Designing a minibinder against a PFL_4695 family protein

The target is an integrating conjugative element protein of the PFL_4695 family, from Pseudomonas borbori.

Target sequence: MLPVSSALLSPGNIAPRALNMPGLRPFFLLGGDPRSLSWLRENAARLRAMGAVGLAVEVADSEALSRIRATAPDLVIVPVNGDDIAARLRISHYPVLVTATRLDQ

Starting binder: SEHEAFIVNFLTLIQKLLSFMREEGYSEEELEMFREAGREYEREFSEEPPPPEEREEYEDLFRNWPNNEGERRRLIRRFLRRARRRR

The two are predicted to dock like this:
Amino acid sequence: MLPVSSALLSPGNIAPRALNMPGLRPFFLLGGDPRSLSWLRENAARLRAMGAVGLAVEVADSEALSRIRATAPDLVIVPVNGDDIAARLRISHYPVLVTATRLDQ
Amino acid sequence: SEHEAFIVNFLTLIQKLLSFMREEGYSEEELEMFREAGREYEREFSEEPPPPEEREEYEDLFRNWPNNEGERRRLIRRFLRRARRRR
Repeated sequence: MLPVSSALLSPGNIAPRALNMPGLRPFFLLGGDPRSLSWLRENAARLRAMGAVGLAVEVADSEALSRIRATAPDLVIVPVNGDDIAARLRISHYPVLVTATRLDQ
Repeated sequence: SEHEAFIVNFLTLIQKLLSFMREEGYSEEELEMFREAGREYEREFSEEPPPPEEREEYEDLFRNWPNNEGERRRLIRRFLRRARRRR
């Protein structure tokens, strides 16, 4: 259901961090903001190669979702409240890529 | 840990299923019931992961997405049944 909002997350910088989460499927968090869209364009090939699922955590309406999806049309991107995931992984900002071994921008 | 990874994967799966339910026209009541069941499962699984066969069920949903609509609907029905039993 749109809109989707995530109170614990905002656009910003994240320092890279090692993870030890064997079996975690790669995913990324983003919004409809310019930083997220630039990042998505720059990283689309990498995200596709690893099969990462996109979680759009701040999406005002269907037009915003369409803009995000159009930026990388071959990726699976779903609108979600990201607060539970953010809390478990201690994440405050997006965009961010999370894999079994690391979390970075 | 593998347990933490399972929980995060499970939360991601729940969100993918909610998105599917919205697209397929499930009612707001059904969405909320599914969320309620998901939260209860998350609490239980945080204390102790589900048996291997149930973990594999969730993994198969991820692996076979989007070619698994029947399996999605079956899992959704199971969650809704759980939520109904609490009413």

All structures and changes in binding described here are computed, not measured.

1. Problem: In the binder, Q15 on helix 1 rests against target V80, and S46 on helix 2 hydrogen-bonds to target R88. With Q15E/S46D, is the binder predicted to become less sticky? Solution: No, much stickier, and this mutant becomes the working design. D46 forms a salt bridge with R88. E15 keeps V80 and hydrogen-bonds to the N81 backbone, though it lies near the like-charged D84. Binder S19 gains a hydrogen bond to the target's P79 backbone. The charge pairing plausibly helps, but this mutant cannot separate the substitutions.

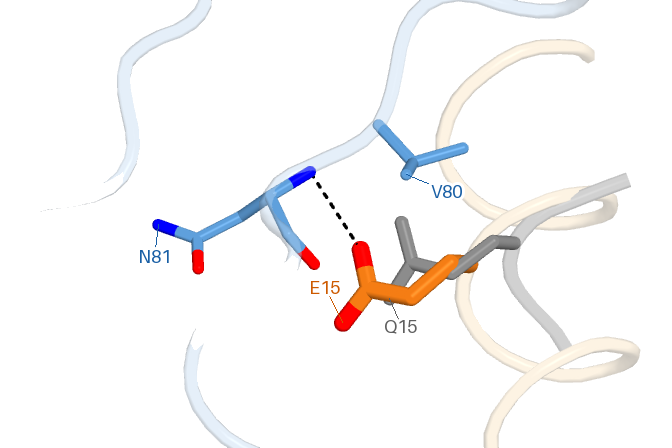
Q15E beside target V80 and N81, with the old side chain gray, the new one orange and target residues blue. The close-ups each come from a single predicted structure, whose polar contacts are dashed; the text counts only contacts that most of the models share.

2. Problem: Binder N9, on helix 1, hydrogen-bonds to the backbone of target G23 and R25 and touches L24 and R25. True or false: N9I would cost some predicted binding. Solution: True, binding is lost. I9 touches only L24, and binder A5 and V8 also shed contacts. A branched, nonpolar side chain may fit poorly against this target loop.

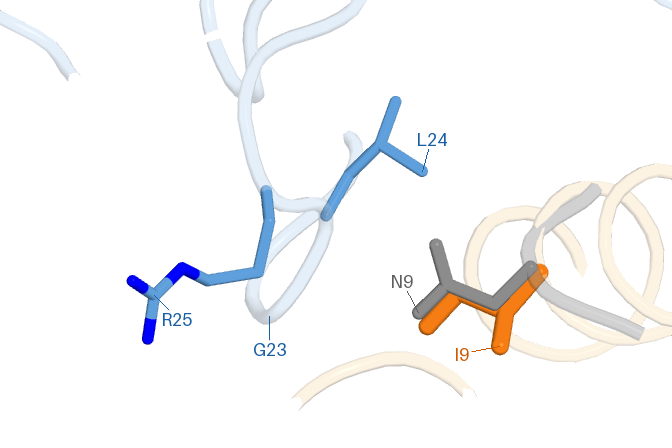
N9I beside target G23, L24 and R25.

3. Problem: Binder S19, on helix 1, hydrogen-bonds to the backbone of target P79. If S19T went in, would the modelled complex be more or less stable? Solution: Less stable. T19 leans against V78 and loses the hydrogen bond. Threonine still has a hydroxyl, but its extra methyl probably makes that group harder to position.

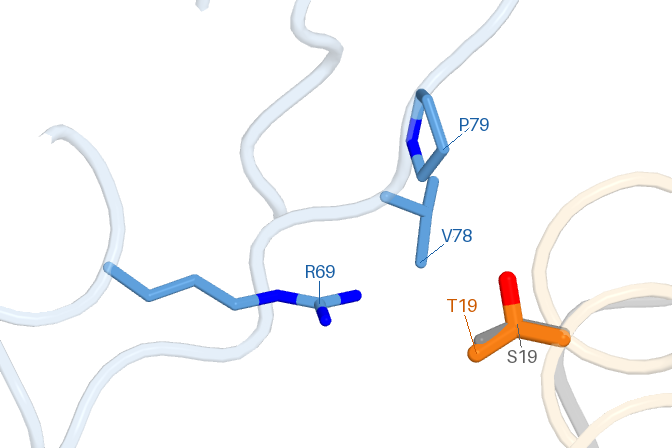
S19T near target R69, V78 and P79, with the old binder laid onto the new pose.

4. Problem: Binder E28, on helix 2, only grazes target M1. Does E28I make the binder less sticky in the model? Solution: No, about equally sticky, so it is not kept. I28 finds no lasting partner, suggesting a peripheral position. A new salt bridge between binder R35 and target D84 brings no clear gain.

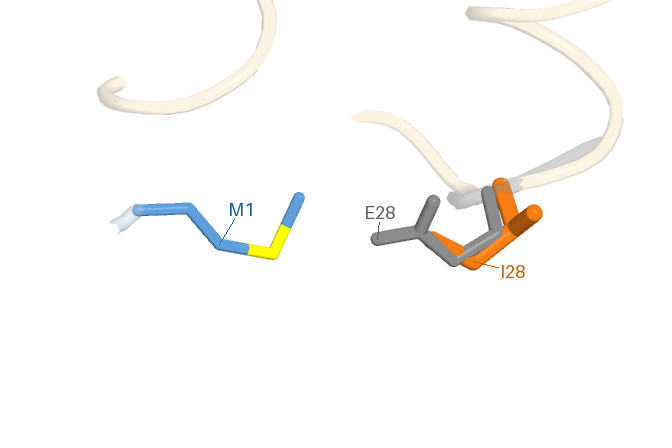
E28I near target M1.

5. Problem: Binder K16, on helix 1, just brushes target V78. True or false: K16M is expected to weaken binding. Solution: False; predicted binding improves, and K16M joins the working design. M16 settles against V53 and V78 on the target's strands. An uncharged, greasy side chain likely suits these valines better than lysine does.

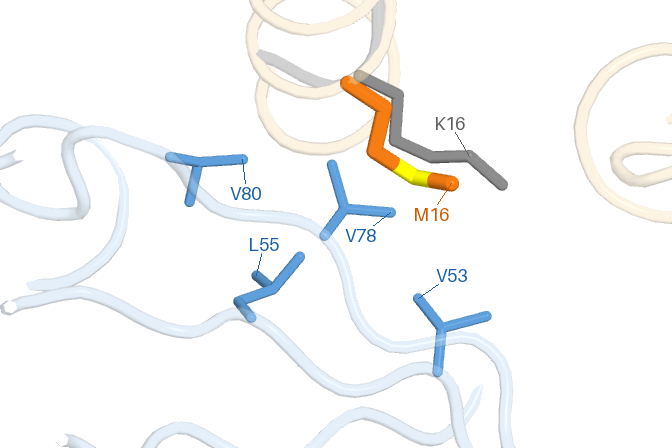
K16M with target V53, L55, V78 and V80.

6. Problem: Binder N9 still hydrogen-bonds to the backbone of target G23 and R25. Would N9Q make the computed complex more or less stable? Solution: About equally stable, and N9 stays. Q9 touches L24 and bonds to the R25 backbone, but not to G23. The longer amide appears to be an adequate stand-in.

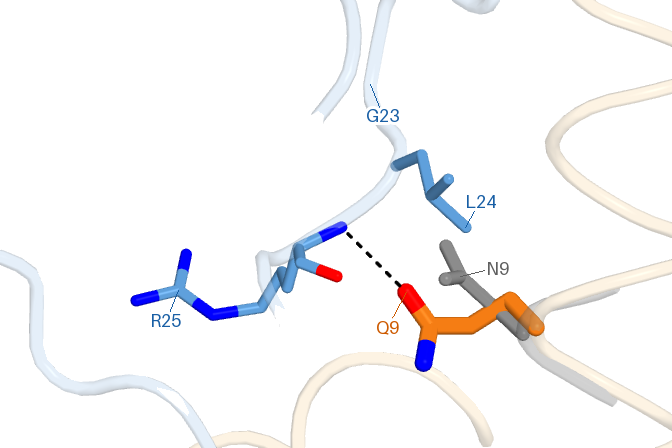
N9Q beside target G23, L24 and R25.

7. Problem: Binder E59, on helix 3, makes only glancing contact with target R25. With E59F, is the binder predicted to be less sticky? Solution: No, about as sticky, and E59 stays. F59 lies against R25, as aromatic rings often do with arginine, but this seems worth no more than having glutamate nearby.

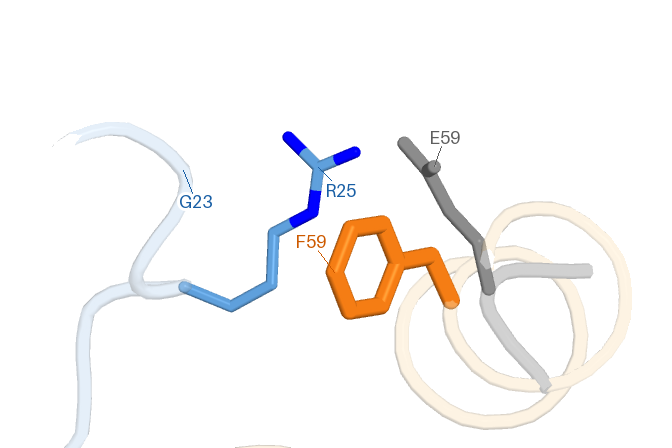
E59F near target G23 and R25.

8. Problem: Binder S1 shares a backbone hydrogen bond with target N20, while V8, on helix 1, nestles among target M21, L24, F27 and L89. True or false: S1Q/V8K would cost predicted binding. Solution: True, and the mutant is dropped. Q1 loses the hydrogen bond, K8 trades F27 for R88, and binder D46 loses its salt bridge to R88. A positive charge in a hydrophobic patch beside arginine is a likely cause, though neither substitution is tested alone.

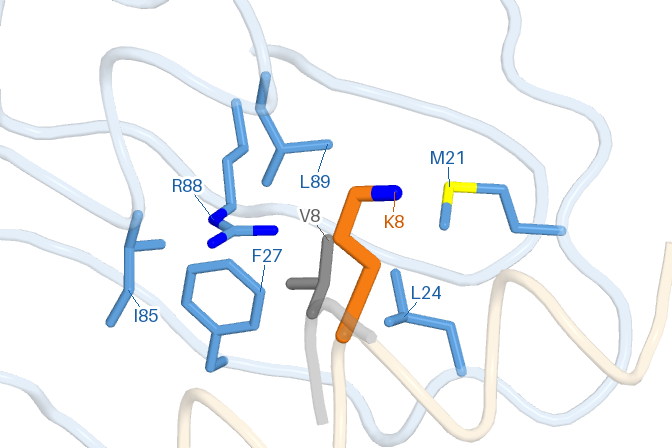
V8K among target M21, L24, F27, I85, R88 and L89.

9. Problem: Binder M16 contacts target V53 and V78, and E59 skims target R25. If M16L/E59V went in, would the modelled complex be more or less stable? Solution: About equally stable, so neither is kept. L16 holds V78 but not V53, and V59 has no persistent contact. Hydrophobic character at 16 may matter more than exact shape.

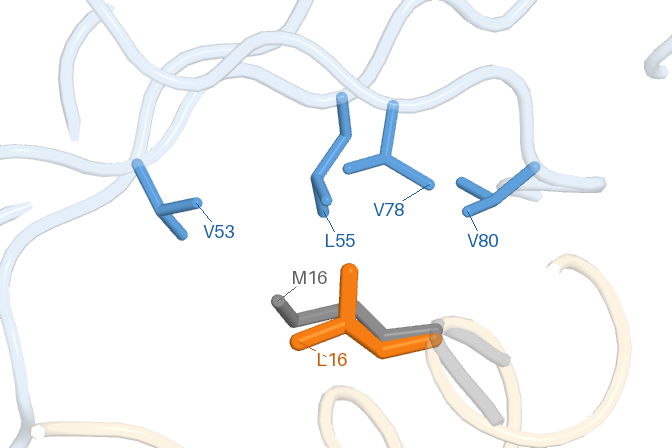
M16L with target V53, L55, V78 and V80.

10. Problem: Binder S1 bonds to target N20 backbone to backbone, and F62, on helix 3, lies against target R25. Is the S1E/F62L mutant expected to be less sticky? Solution: No, about equally sticky, and it is set aside. E1 keeps the hydrogen bond, which uses no side-chain atoms, and L62 still meets R25, apparently without needing a ring.

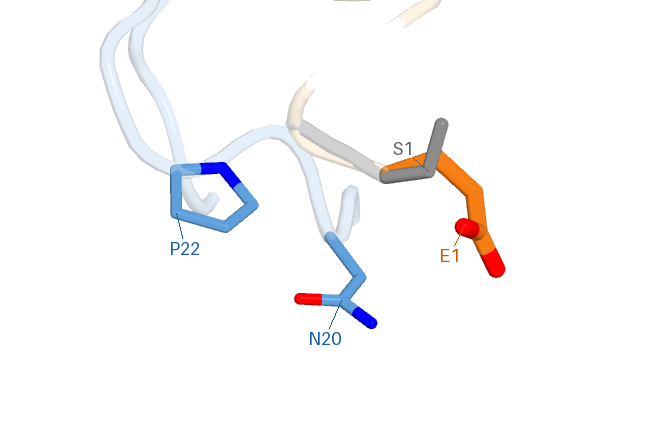
S1E near target N20 and P22.

11. Problem: Binder N9 reaches the target loop from G23 to R25 with its side chain. True or false: N9G, which removes that side chain, would cost predicted binding. Solution: False; binding is about the same, and N9 stays. G9 makes no hydrogen bonds to the loop and scarcely reaches L24. Those bonds therefore seem dispensable, and the N9I penalty more likely reflects isoleucine's own poor fit.

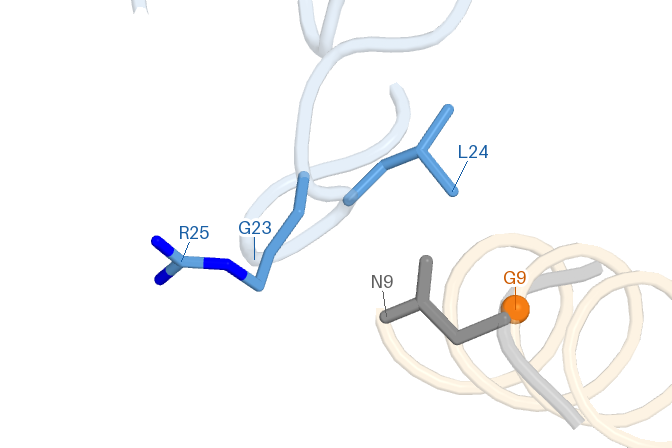
N9G beside target G23, L24 and R25.

12. Problem: Binder W65, in a loop, lightly touches target V76 and V78. Would W65F leave the computed complex more or less stable? Solution: About equally stable, so W65 remains. F65 rests on V76, while binder M16 loses V78. These small shifts may offset each other.

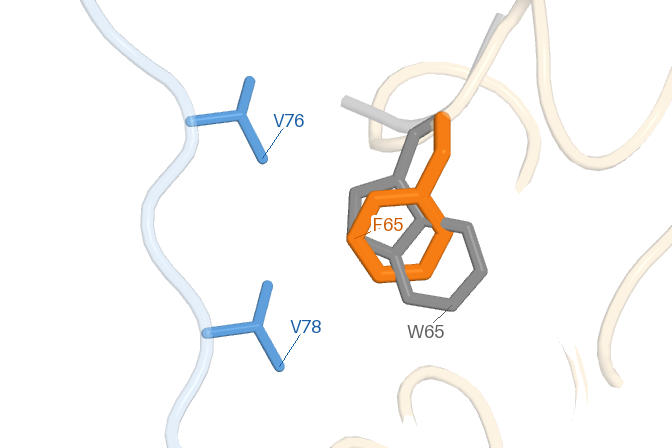
W65F near target V76 and V78.

13. Problem: Binder V8 sits among target M21, L24, F27 and L89, and L11, also on helix 1, contacts target D84 and R88. Does V8P/L11Y make the binder less sticky in the model? Solution: Yes, far less sticky. P8 loses F27 and L89, although Y11 adds I85. Binder E42 and D46 lose their salt bridges to R88, and S1 its bond to N20. Proline may distort the helix and tyrosine may crowd the target's helix, but their effects cannot be separated.

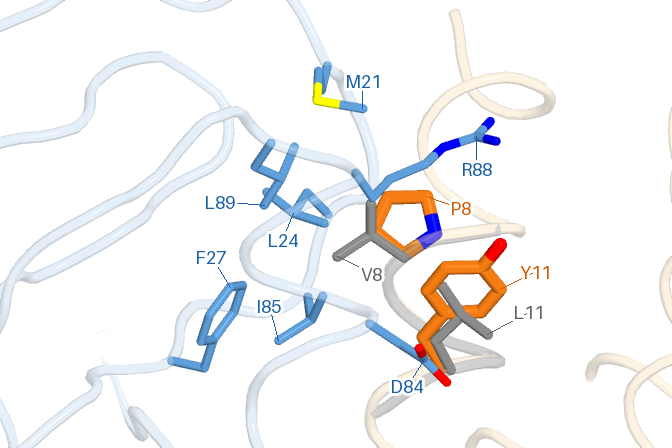
V8P/L11Y with target M21, L24, F27, D84, I85, R88 and L89.

14. Problem: Binder E15 touches target V80 and lies near the negative D84. True or false: reverting it with E15Q would cost predicted binding. Solution: False; binding is essentially retained, and E15 stays. Q15 keeps V80 without the like-charge encounter. Since glutamate is dispensable here, S46D probably supplied most of the first mutant's gain.

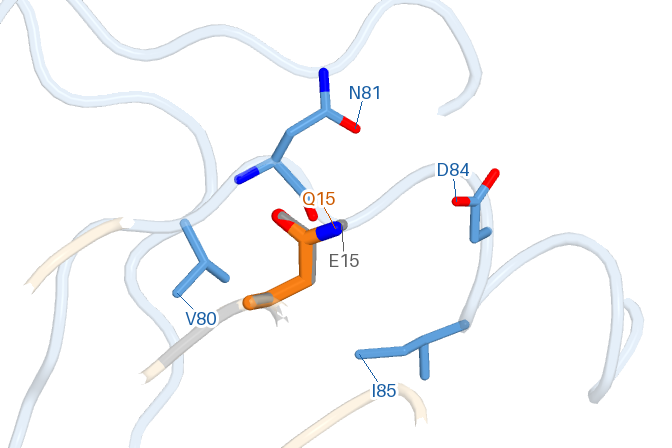
E15Q near target V80, N81, D84 and I85.

15. Problem: Binder T12, on helix 1, sits against target L55. With T12A, would the modelled complex be more or less stable? Solution: About equally stable, and T12 is kept. A12 only brushes L55 and I85, but binder M16 now reaches L55, perhaps compensating.

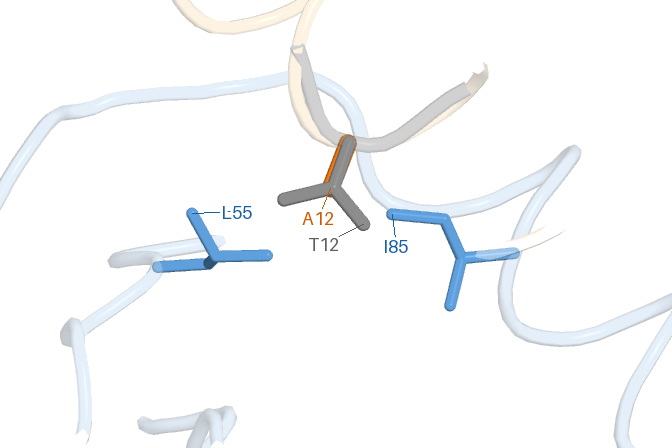
T12A near target L55 and I85.

16. Problem: Binder W65 has only faint contact with target V76 and V78. Is W65L predicted to make the binder less sticky? Solution: No, about equally sticky, so it is not adopted. L65 makes no stable contact, while binder F20 picks up V78. As with W65F, position 65 seems to contribute little.

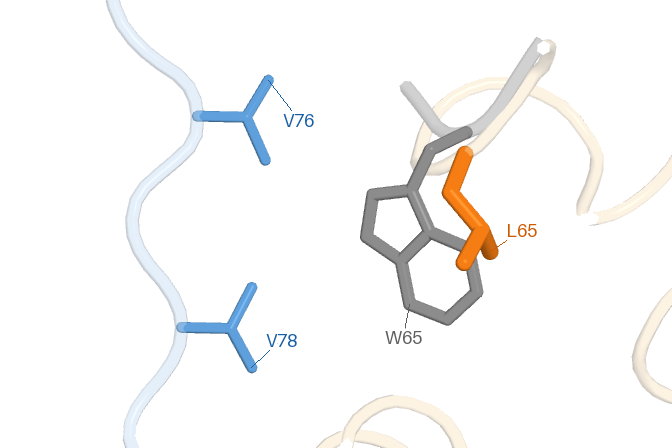
W65L near target V76 and V78.

The best design overall is Q15E/K16M/S46D, predicted to bind far better than the starting binder, with a confidently modelled interface.

Final binder: SEHEAFIVNFLTLIEMLLSFMREEGYSEEELEMFREAGREYEREFDEEPPPPEEREEYEDLFRNWPNNEGERRRLIRRFLRRARRRR

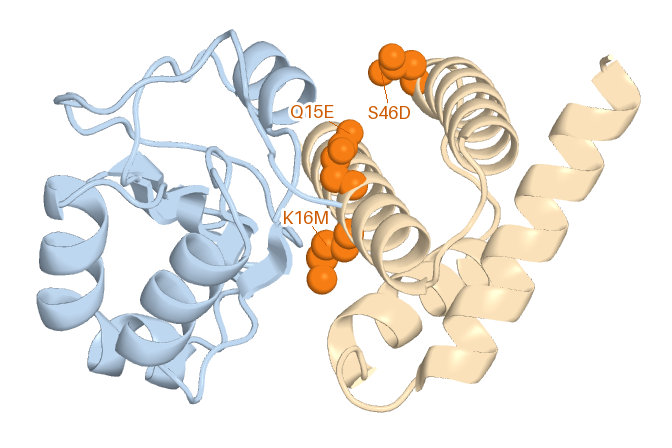
The whole final complex, with the target pale blue, the binder pale orange and the side chains that differ from the start as orange spheres.

What does this target want from a binder? The predictions favor an intact helix 1 laid across its hydrophobic surface. That means a compact nonpolar residue such as valine at binder position 8, facing target M21, L24, F27 and L89, and a hydrophobic one such as methionine at 16, facing V53 and V78. They also favor serine at 19, bonding to the target's P79 backbone, and an acidic side chain at 46, joining binder E42 in pairing with target R88. Binder I7 and L11 add nonpolar contact with the helix that bears R88.

Binder positions 1, 12, 15, 28, 59, 62 and 65 look more forgiving, and position 9 accepts asparagine, glutamine or glycine. The predictions argue against isoleucine at 9, threonine at 19 and a return to lysine at 16. Lysine or proline at 8 and tyrosine at 11 are also suspect, although each appears only alongside another substitution.